User: The target is the gamma subunit of sarcosine oxidase from Hyphomicrobiales, possibly just one domain of it, and the binder is a 118-residue nanobody.

Target sequence: MAENAKKPSEGLEPSEGLTPPERRTPLALRQSVEGAPGTLRLAETPFAGKFILRLDPARGGEAFREAAGLDLPAAPLMSVVNGERVVFWLGPDEFLLLVPEAEAAAFAEGVEKGLAGEHHQLVDVSDYYTAIEISGRKAREALMKLTTLDLHPRGFPVGCVAGSNFARAQGWLWLEHGEEETARFRLYVRWSMADYLWCVLADAGREWGVPEQIPAADETFLTESVHSKKA

Starting nanobody: EVQLVESGGGLVQPGGSLTLSCAASGFTVSDYIMAWYRQAPGKKRELVAAIDDDGITEYMDSVKGRFTISRDNAKNSVYLQMNSLRAEDTAVYYCARVNLGTDADISWGQGTLVTVSS

The predicted pose of the binder on its target:
């Protein structure tokens, strides 16, 4: 194994030609789960480069487009996609940038270079968020048990992204693909809430046969009341 | 004004221990993710440990079982207990306040040097 951060608990081998051990998310040990065929599937998406960009789009949007190869979304609830690059609107001057992990360093460098003449801030948040894929013909119904967002297809079409609480977890919900019967959502959440939300989503799908998910055991994980939720 | 002041760095032998402290002002540490990063010469700054607003912790794999992040809300401070130190832990360690809300940013302290050398 390479001399990367993942060494003490894993085997150690020369790293020539090998993929180094990756950082683990809170869901790294969870296998995907599914209820009755086609009803509801939960899976963690692969690692991605994730960046929060603050930029006045009226002043820097063109420079961003030239550097990143896609436009910033212009309005709430919008996403913009070009290939595997995605941008979510988070606020009038705040955006979430999503790119394949292998491209993340070069992408961030290119954006910083292209925006050098503009007031901006680019923050690497890759290590603080993970994503749960929620898909199937019951995906909207399962999510509606957890959030007050209007997820009916007219109110939440493909490409729509919105922030909300999902049970006790705050997150950004994106409808990436699919019609009503084949919807595929991604829910971006802080890693500290990821396992909780996984279990709650699985519970929401119990009526369609999703197996119960037991909260992960963690030697440092404490469920004491001293752990209070923000808000 | 947000301020993060690290202390506790120094020279220590392999296998030794150090406690880093981060005194925060201008904000309440329990409202944010608080983190320790480190930067070795010639390397990029990397996340070492984080504690979120609910007190849930996360560690890079190479420090799990050796380092412990904690916070004291009454003192508005964050700590990194470093045990079983190794030469590869040599770096400047930075305390960070991480805001992942709609105004995401990372605020950094000045850093404290940890040198692990025999």
């Amino acid at each position: 194994m390479a001399e990367n951060a993942k060494k003490p608990s894993e085997g150690l081998e020369p790293s020539e030609g090998l993929t180094p051990p990756e950082r683990r998310t809170p869901l790294a040990l969870r296998q995907s789960v599914e209820g009755a065929p086609g009803t509801l599937r939960l899976a963690e998406t692969p690692f991605a480069g994730k960046f929060i960009l603050r930029l006045d789009p009226a002043r820097g949007g063109e420079a961003f487009r030239e550097a990143a190869g896609l436009d910033l979304p212009a309005a709430p609830l919008m996403s913009v996609v070009n290939g595997e690059r995605v941008v979510f609107w988070l606020g009038p001057d705040e955006f979430l940038l999503l790119v394949p992990e292998a491209e993340a360093a070069a992408f961030a460098e290119g954006v910083e270079k292209g925006l050098a003449g503009e007031h901006h801030q680019l923050v690497d948040v890759s290590d603080y968020y993970t994503a749960i894929e929620i898909s199937g013909r019951k995906a909207r119904e399962a999510l509606m048990k957890l959030t007050t967002l209007d997820l009916h297809p007219r109110g939440f079409p493909v490409g729509c992204v919105a922030g909300s609480n999902f049970a006790r977890a705050q997150g950004w919900l994106w409808l990436e693909h699919g019609e009503e019967e084949t919807a595929r959502f991604r829910l971006y959440v802080r890693w500290s809430m990821a396992d909780y939300l996984w279990c709650v989503l699985a519970d929401a799908g119990r009526e369609w046969g999703v197996p119960e998910q037991i909260p992960a055991a963690d030697e440092t994980f404490l469920t004491e009341s001293v752990h209070s939720k923000k808000a | 004004e947000v301020q993060l002041v690290e202390s506790g760095g120094g020279l220590v032998q392999p296998g030794g221990s150090l406690t880093l402290s981060c005194a925060a002002s201008g904000f309440t540490v329990s409202d944010y993710i608080m983190a320790w990063y480190r930067q070795a010469p010639g390397k990029k700054r990397e996340l070492v440990a984080a504690i979120d607003d609910d007190g849930i912790t996360e560690y890079m794999d190479s420090v799990k079982g050796r380092f412990t992040i904690s916070r004291d809300n009454a003192k508005n401070s964050v700590y990194l207990q470093m045990n079983s130190l190794r030469a590869e832990d040599t770096a400047v360690y930075y305390c960070a306040r991480v805001n992942l809300g709609t105004d995401a940013d990372i605020s950094w302290g000045q850093g404290t040097l940890v040198t692990v050398s025999s």

What is the site like?

Expert: It spans strand residues such as Arg54, Val123 and Arg190, helical Trp191 and Ser192, and loops carrying Asp127, Tyr128 and Leu222 to Glu224. All structures here are models of the two proteins together, and all binding outcomes are predictions drawn from them, not measurements. Numbering runs sequentially along each chain, without an antibody scheme. The starting nanobody, our first working design, has no reliable placement on the target.

User: What does the substitution D105S do in CDR3?

Expert: Predicted affinity is about unchanged, so it is not kept. The small, neutral serine only grazes target Gln121 and Val123.

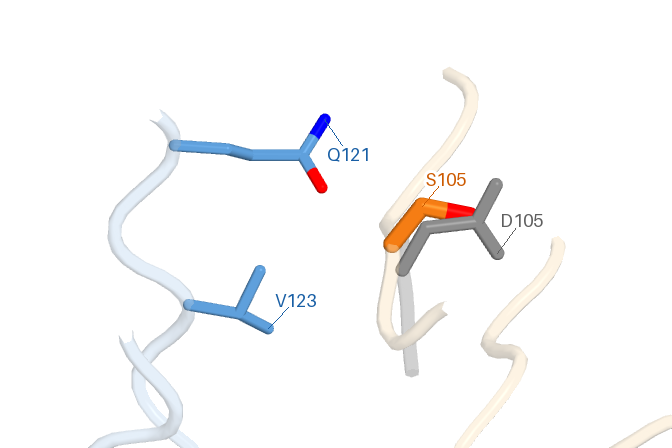
D105S near target Gln121 and Val123, with the old side chain gray, the new one orange and target residues blue. The close-ups each come from a single predicted structure, whose polar contacts are dashed; the text counts only contacts that most of the models share.

User: What about D53E in CDR2?

Expert: Predicted affinity increases, and this becomes the working design. The nanobody now has a defined placement, with its Glu53 forming a salt bridge to target Arg190. The charge is the same, so glutamate's extra methylene probably supplies the reach.

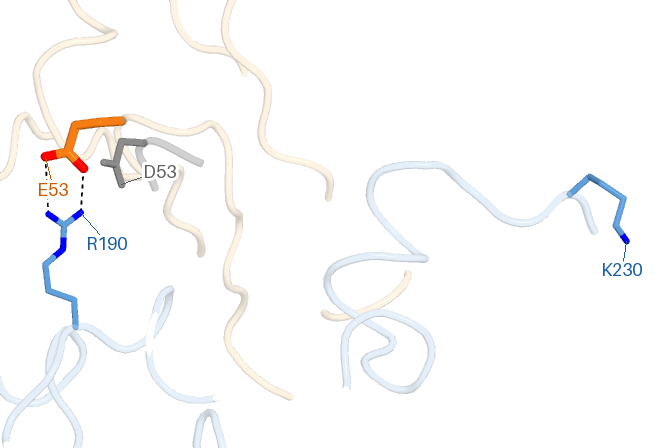
D53E with target Arg190 and Lys230.

User: How does E58V+D103E+A104R fare?

Expert: It is predicted to bind far worse and is dropped. Previously, binder Glu58 in CDR2 rested against target Trp191, while in CDR3 Asp103 paired with target Arg54 and Ala104 met target Ile52. The variant has no dependable pose, and no single substitution can be blamed.

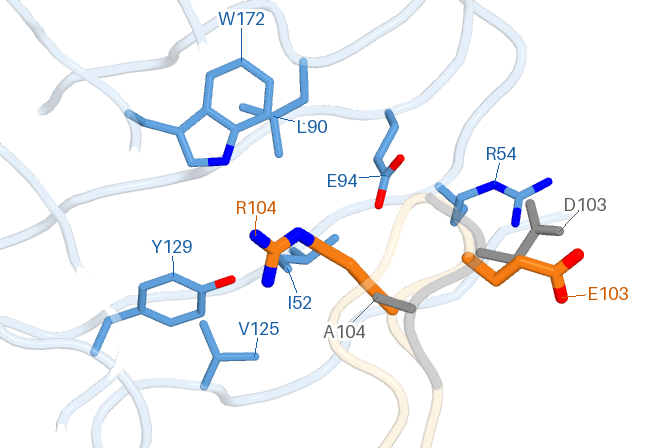
A104R and D103E laid onto the earlier pose, near target Ile52, Arg54 and Glu94.

User: And T57Y in CDR2?

Expert: The predicted effect is neutral, so Thr57 stays. Threonine skims target Trp191, whereas tyrosine lies against target Leu222 in a shifted pose, with no evident net benefit.

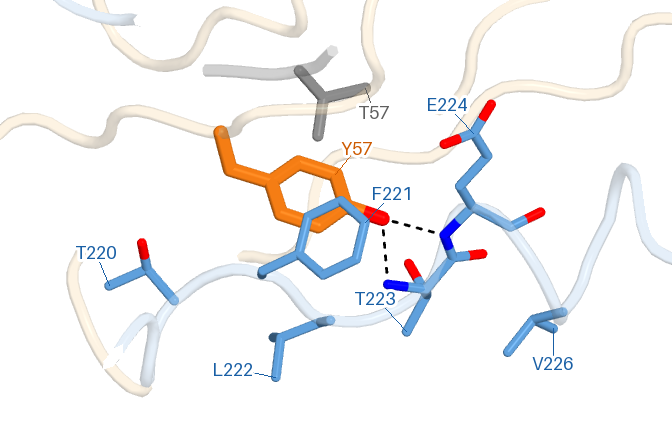
T57Y with target Phe221, Leu222 and Glu224.

User: What happens with E53P+T102P+D105T?

Expert: It comes out far behind in the prediction and is discarded. Proline removes the acid that paired with target Arg190, and no trustworthy pose remains. Binder Thr102 had only brushed target Arg54 and Glu94, and Asp105 target Gln121 and Val123. The lost salt bridge is therefore a plausible cause, though not an isolated one.

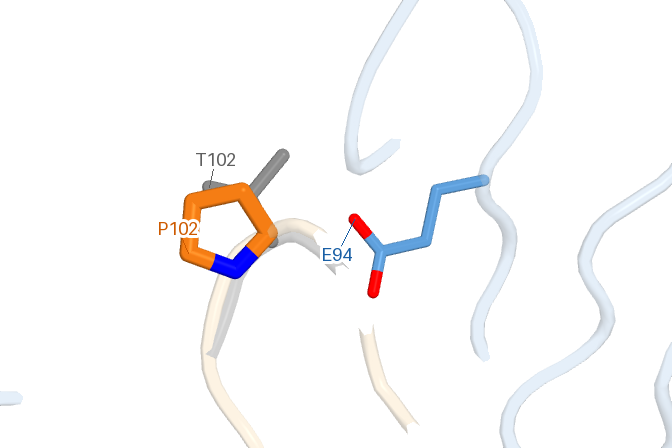
T102P laid onto the earlier pose, beside target Glu94.

User: And E53D+L100F+G101E?

Expert: Predicted affinity decreases sharply, so the working design stands. In CDR3, Leu100 had nestled among target Val125, Tyr128, Tyr129 and Arg190, with Gly101 just reaching target Glu94. The variant cannot be placed reliably. A shorter acid at 53, a bulky ring at 100 or a new negative charge near Glu94 could each contribute.

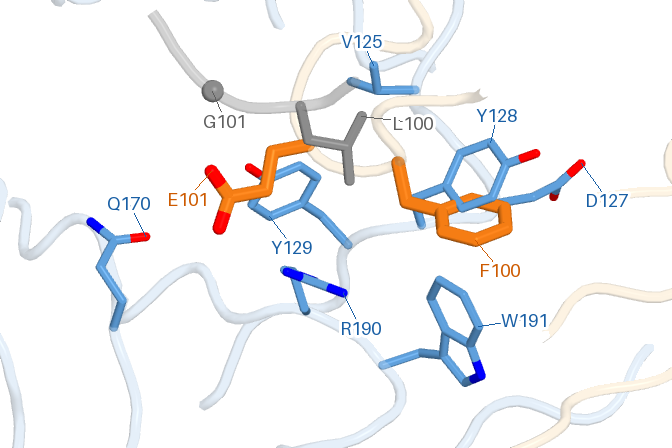
L100F and G101E laid onto the earlier pose, near target Val125, Tyr128, Tyr129 and Arg190.

User: What does D103R do in CDR3?

Expert: It is predicted to bind better and is carried forward. Aspartate formed a salt bridge with target Arg54. After a pose shift, arginine lies against Arg54 despite their like charges and bridges to target Asp93. The new pairing and packing may outweigh the repulsion.

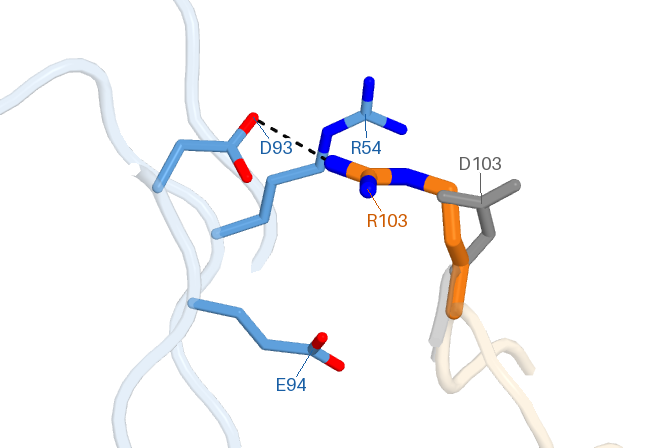
D103R with target Arg54, Asp93 and Glu94.

User: How about V98A, also in CDR3?

Expert: The predicted effect is strongly negative, and Val98 stays. Valine sits against target Tyr128, while the alanine variant has no convincing pose. Removing two methyl groups probably takes away important support for that ring.

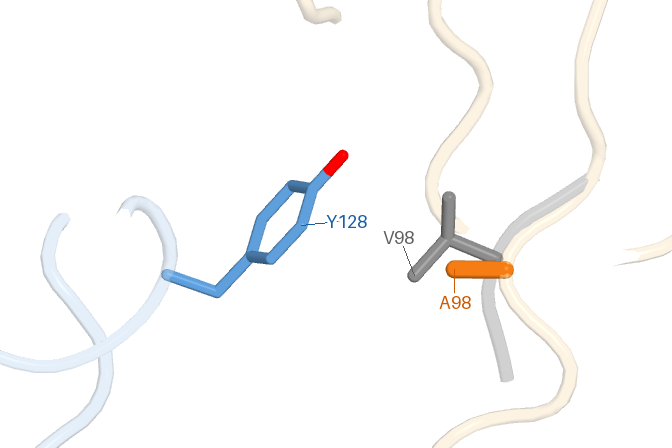
V98A laid onto the earlier pose, beside target Tyr128.

User: And E58R in CDR2?

Expert: This step comes out ahead in the prediction and joins the working design. Arginine keeps glutamate's contact with target Trp191 and adds hydrogen bonds to the backbone of target Arg24 and Asp127, plausibly because it can donate them where glutamate cannot. As the pose shifts, binder Ile33 gains target Trp191 and binder Ala104 leaves target Val123.

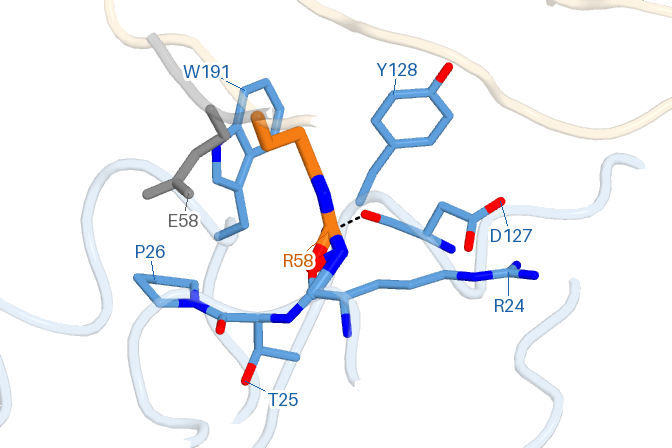
E58R with target Arg24, Asp127 and Trp191.

User: What does D52E do in the same loop?

Expert: Predicted affinity decreases, so this step is not kept. Aspartate touches target Trp191 and hydrogen-bonds to Ser192. Glutamate retains that bond and bridges to target Arg190, but the pose shifts and binder positions 33, 50 and 52 all lose their packing with Trp191. That may cost more than the salt bridge returns.

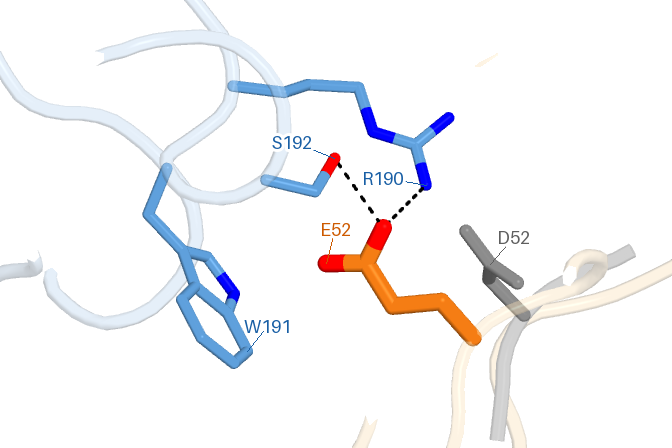
D52E with target Arg190, Trp191 and Ser192.

User: How does R58E+R103D+D105T compare?

Expert: It is predicted to bind much worse and is set aside. In a shifted pose, binder Glu58 still meets target Trp191 but lacks arginine's backbone bonds, and binder Asp52 loses Trp191. Position 103 pairs with target Arg54 instead of Asp93, while 105 remains marginal. Undoing two earlier gains is the likely explanation.

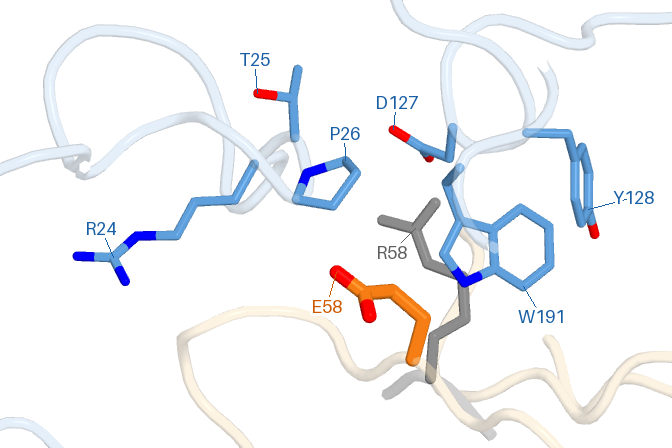
R58E with target Arg24, Asp127 and Trp191.

User: What about V98F?

Expert: Predicted affinity decreases greatly, so valine remains. Its contact with target Tyr128 gives way to a complex with no reliable arrangement. Since alanine also fares badly, this position seems to need a closely matched size.

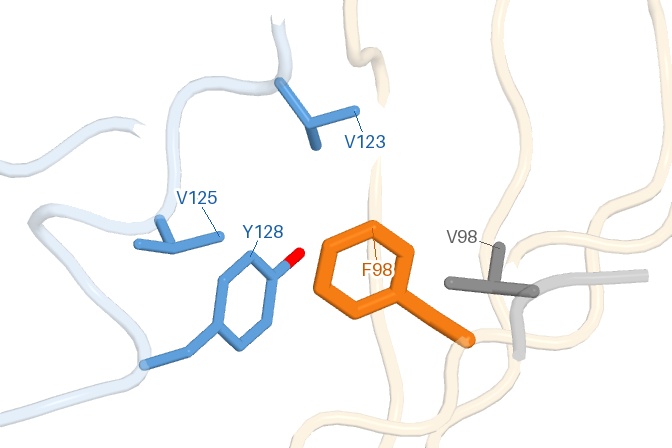
V98F with target Val123, Val125 and Tyr128.

User: And D52E+T57L+T102P?

Expert: The predicted effect is positive, and all three enter the working design. Binder Glu52 again trades target Trp191 for Arg190 while keeping Ser192. Where Thr57 skimmed Trp191, Leu57 lies against target Leu222 and Glu224, and its backbone hydrogen-bonds with that of Leu222. Binder Pro102, like threonine, hardly reaches target Glu94.

The shifted pose also joins the backbones of binder Gly55 and target Glu224 and returns binder Ala104 to target Val123. Binder Ile33 and Ala50 lose Trp191, and Ile33 also loses Arg190. Because D52E alone was unfavorable, its companions presumably compensate or change its setting, but their roles are not separated.

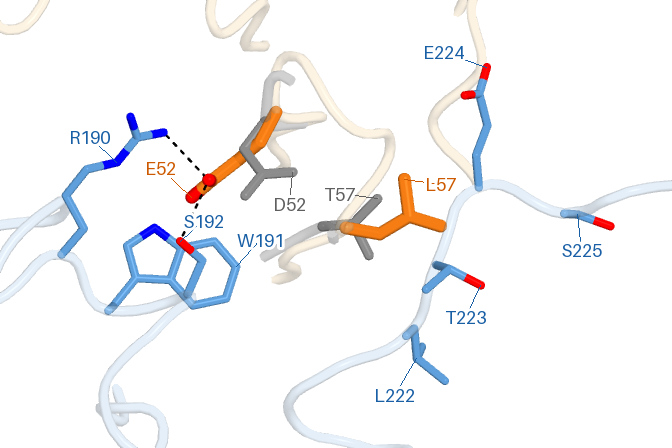
D52E and T57L with target Arg190, Ser192, Leu222 and Glu224.

User: What does A104T do in CDR3?

Expert: It comes out level in the prediction, and Ala104 stays. Threonine keeps the contacts with target Ile52 and Val123, and binder positions 103 and 104 gain backbone hydrogen bonds to target Arg54. The pose shift separates binder Leu100 from target Val125, perhaps cancelling the gain.

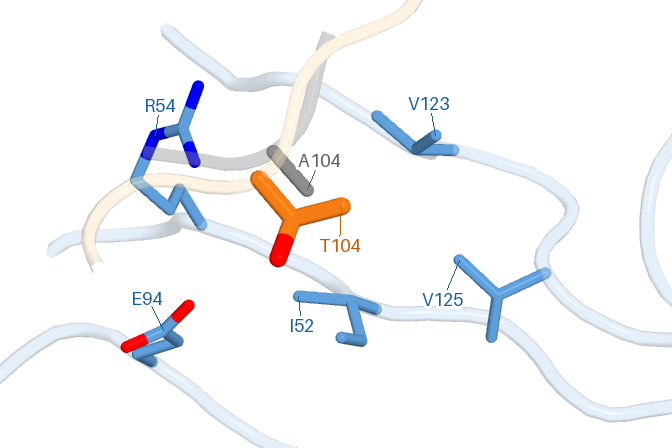
A104T with target Ile52, Arg54, Val123 and Val125.

User: How about L57E?

Expert: It is predicted to bind about equally well, so Leu57 remains. In a shifted pose, glutamate rests against target Thr223, the backbone bonds to target Leu222 and Glu224 disappear, and binder Ala104 gains one to target Glu94. Neither leucine nor that backbone pairing appears indispensable.

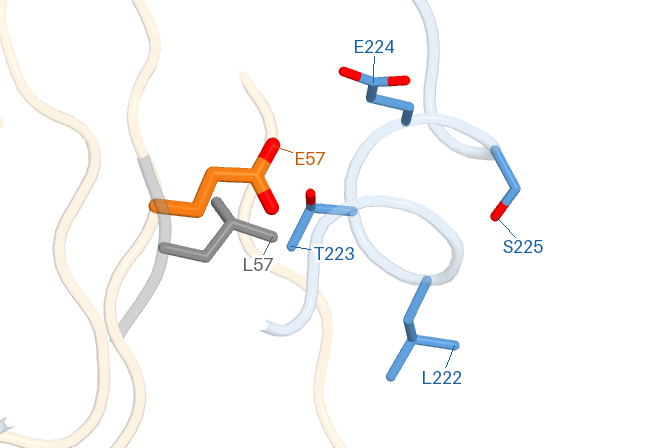
L57E with target Leu222, Thr223 and Glu224.

User: And E52L?

Expert: It comes out behind in the prediction and is not adopted. Leucine contacts target Tyr128 and Ser192 but cannot make glutamate's salt bridge to Arg190 or hydrogen bond to Ser192, which probably explains the decline. The pose also moves: binder Ile56 leaves Ser192, and binder Arg58 meets target Phe221 but loses its bond to target Asp127.

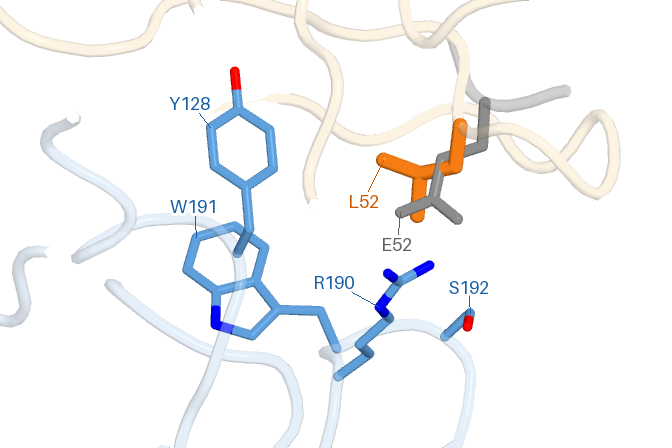
E52L with target Tyr128, Arg190 and Ser192.

User: What happens with E53R?

Expert: The predicted effect is negative, so Glu53 stays. The salt bridge to target Arg190 disappears, and the new arginine, possibly repelled, finds no stable partner. With the pose shift, binder Glu52 loses its bond to target Ser192 and binder Arg58 its packing against target Asp127, although binder Ser62 gains target Pro21.

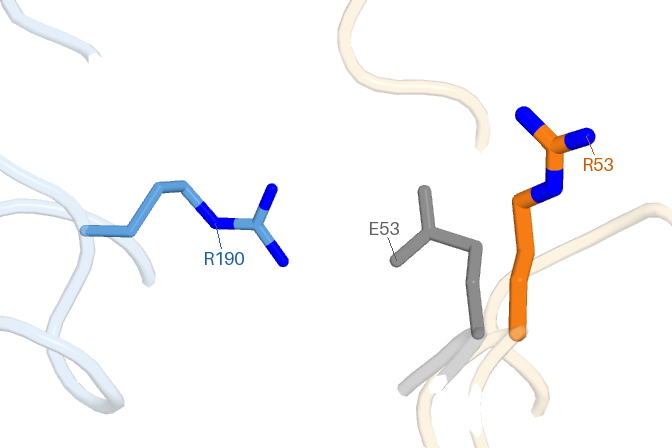
E53R with target Arg190.

User: Which design is best overall?

Expert: The one carrying D52E+D53E+T57L+E58R+T102P+D103R. It is predicted to bind far better than the start, with a confidently modeled interface.

Final sequence: EVQLVESGGGLVQPGGSLTLSCAASGFTVSDYIMAWYRQAPGKKRELVAAIEEDGILRYMDSVKGRFTISRDNAKNSVYLQMNSLRAEDTAVYYCARVNLGPRADISWGQGTLVTVSS

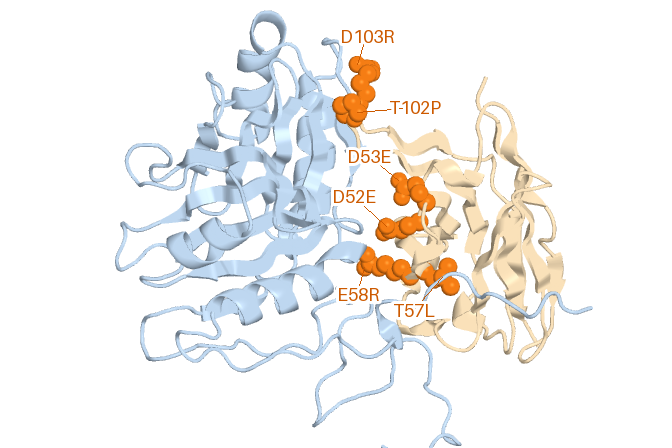
The whole final complex, with the target pale blue, the binder pale orange and side chains that differ from the start as orange spheres.

User: So what does this target want from a binder?

Expert: In CDR2, the predictions favor glutamate at 53 to reach target Arg190, an acid at 52 to bond with target Ser192, and arginine at 58 beside target Trp191 and the Asp127 backbone. In CDR3, they favor valine at 98 against target Tyr128, with Leu100 covering the same patch. Arginine is preferred to aspartate at 103, although its bridge to target Asp93 is absent from the final model. The framework adds contacts that no step tests, including binder Tyr37 with target Tyr128, binder Asp61 with target Arg24 and binder Arg71 with target Glu224.

Binder positions 57, 104 and 105 tolerate the single substitutions tried. The predictions argue against shrinking or enlarging Val98, putting a positive charge at 53, or replacing the acid at 52 with a hydrophobic side chain. They also suggest judging each new contact by what the accompanying pose shift costs elsewhere.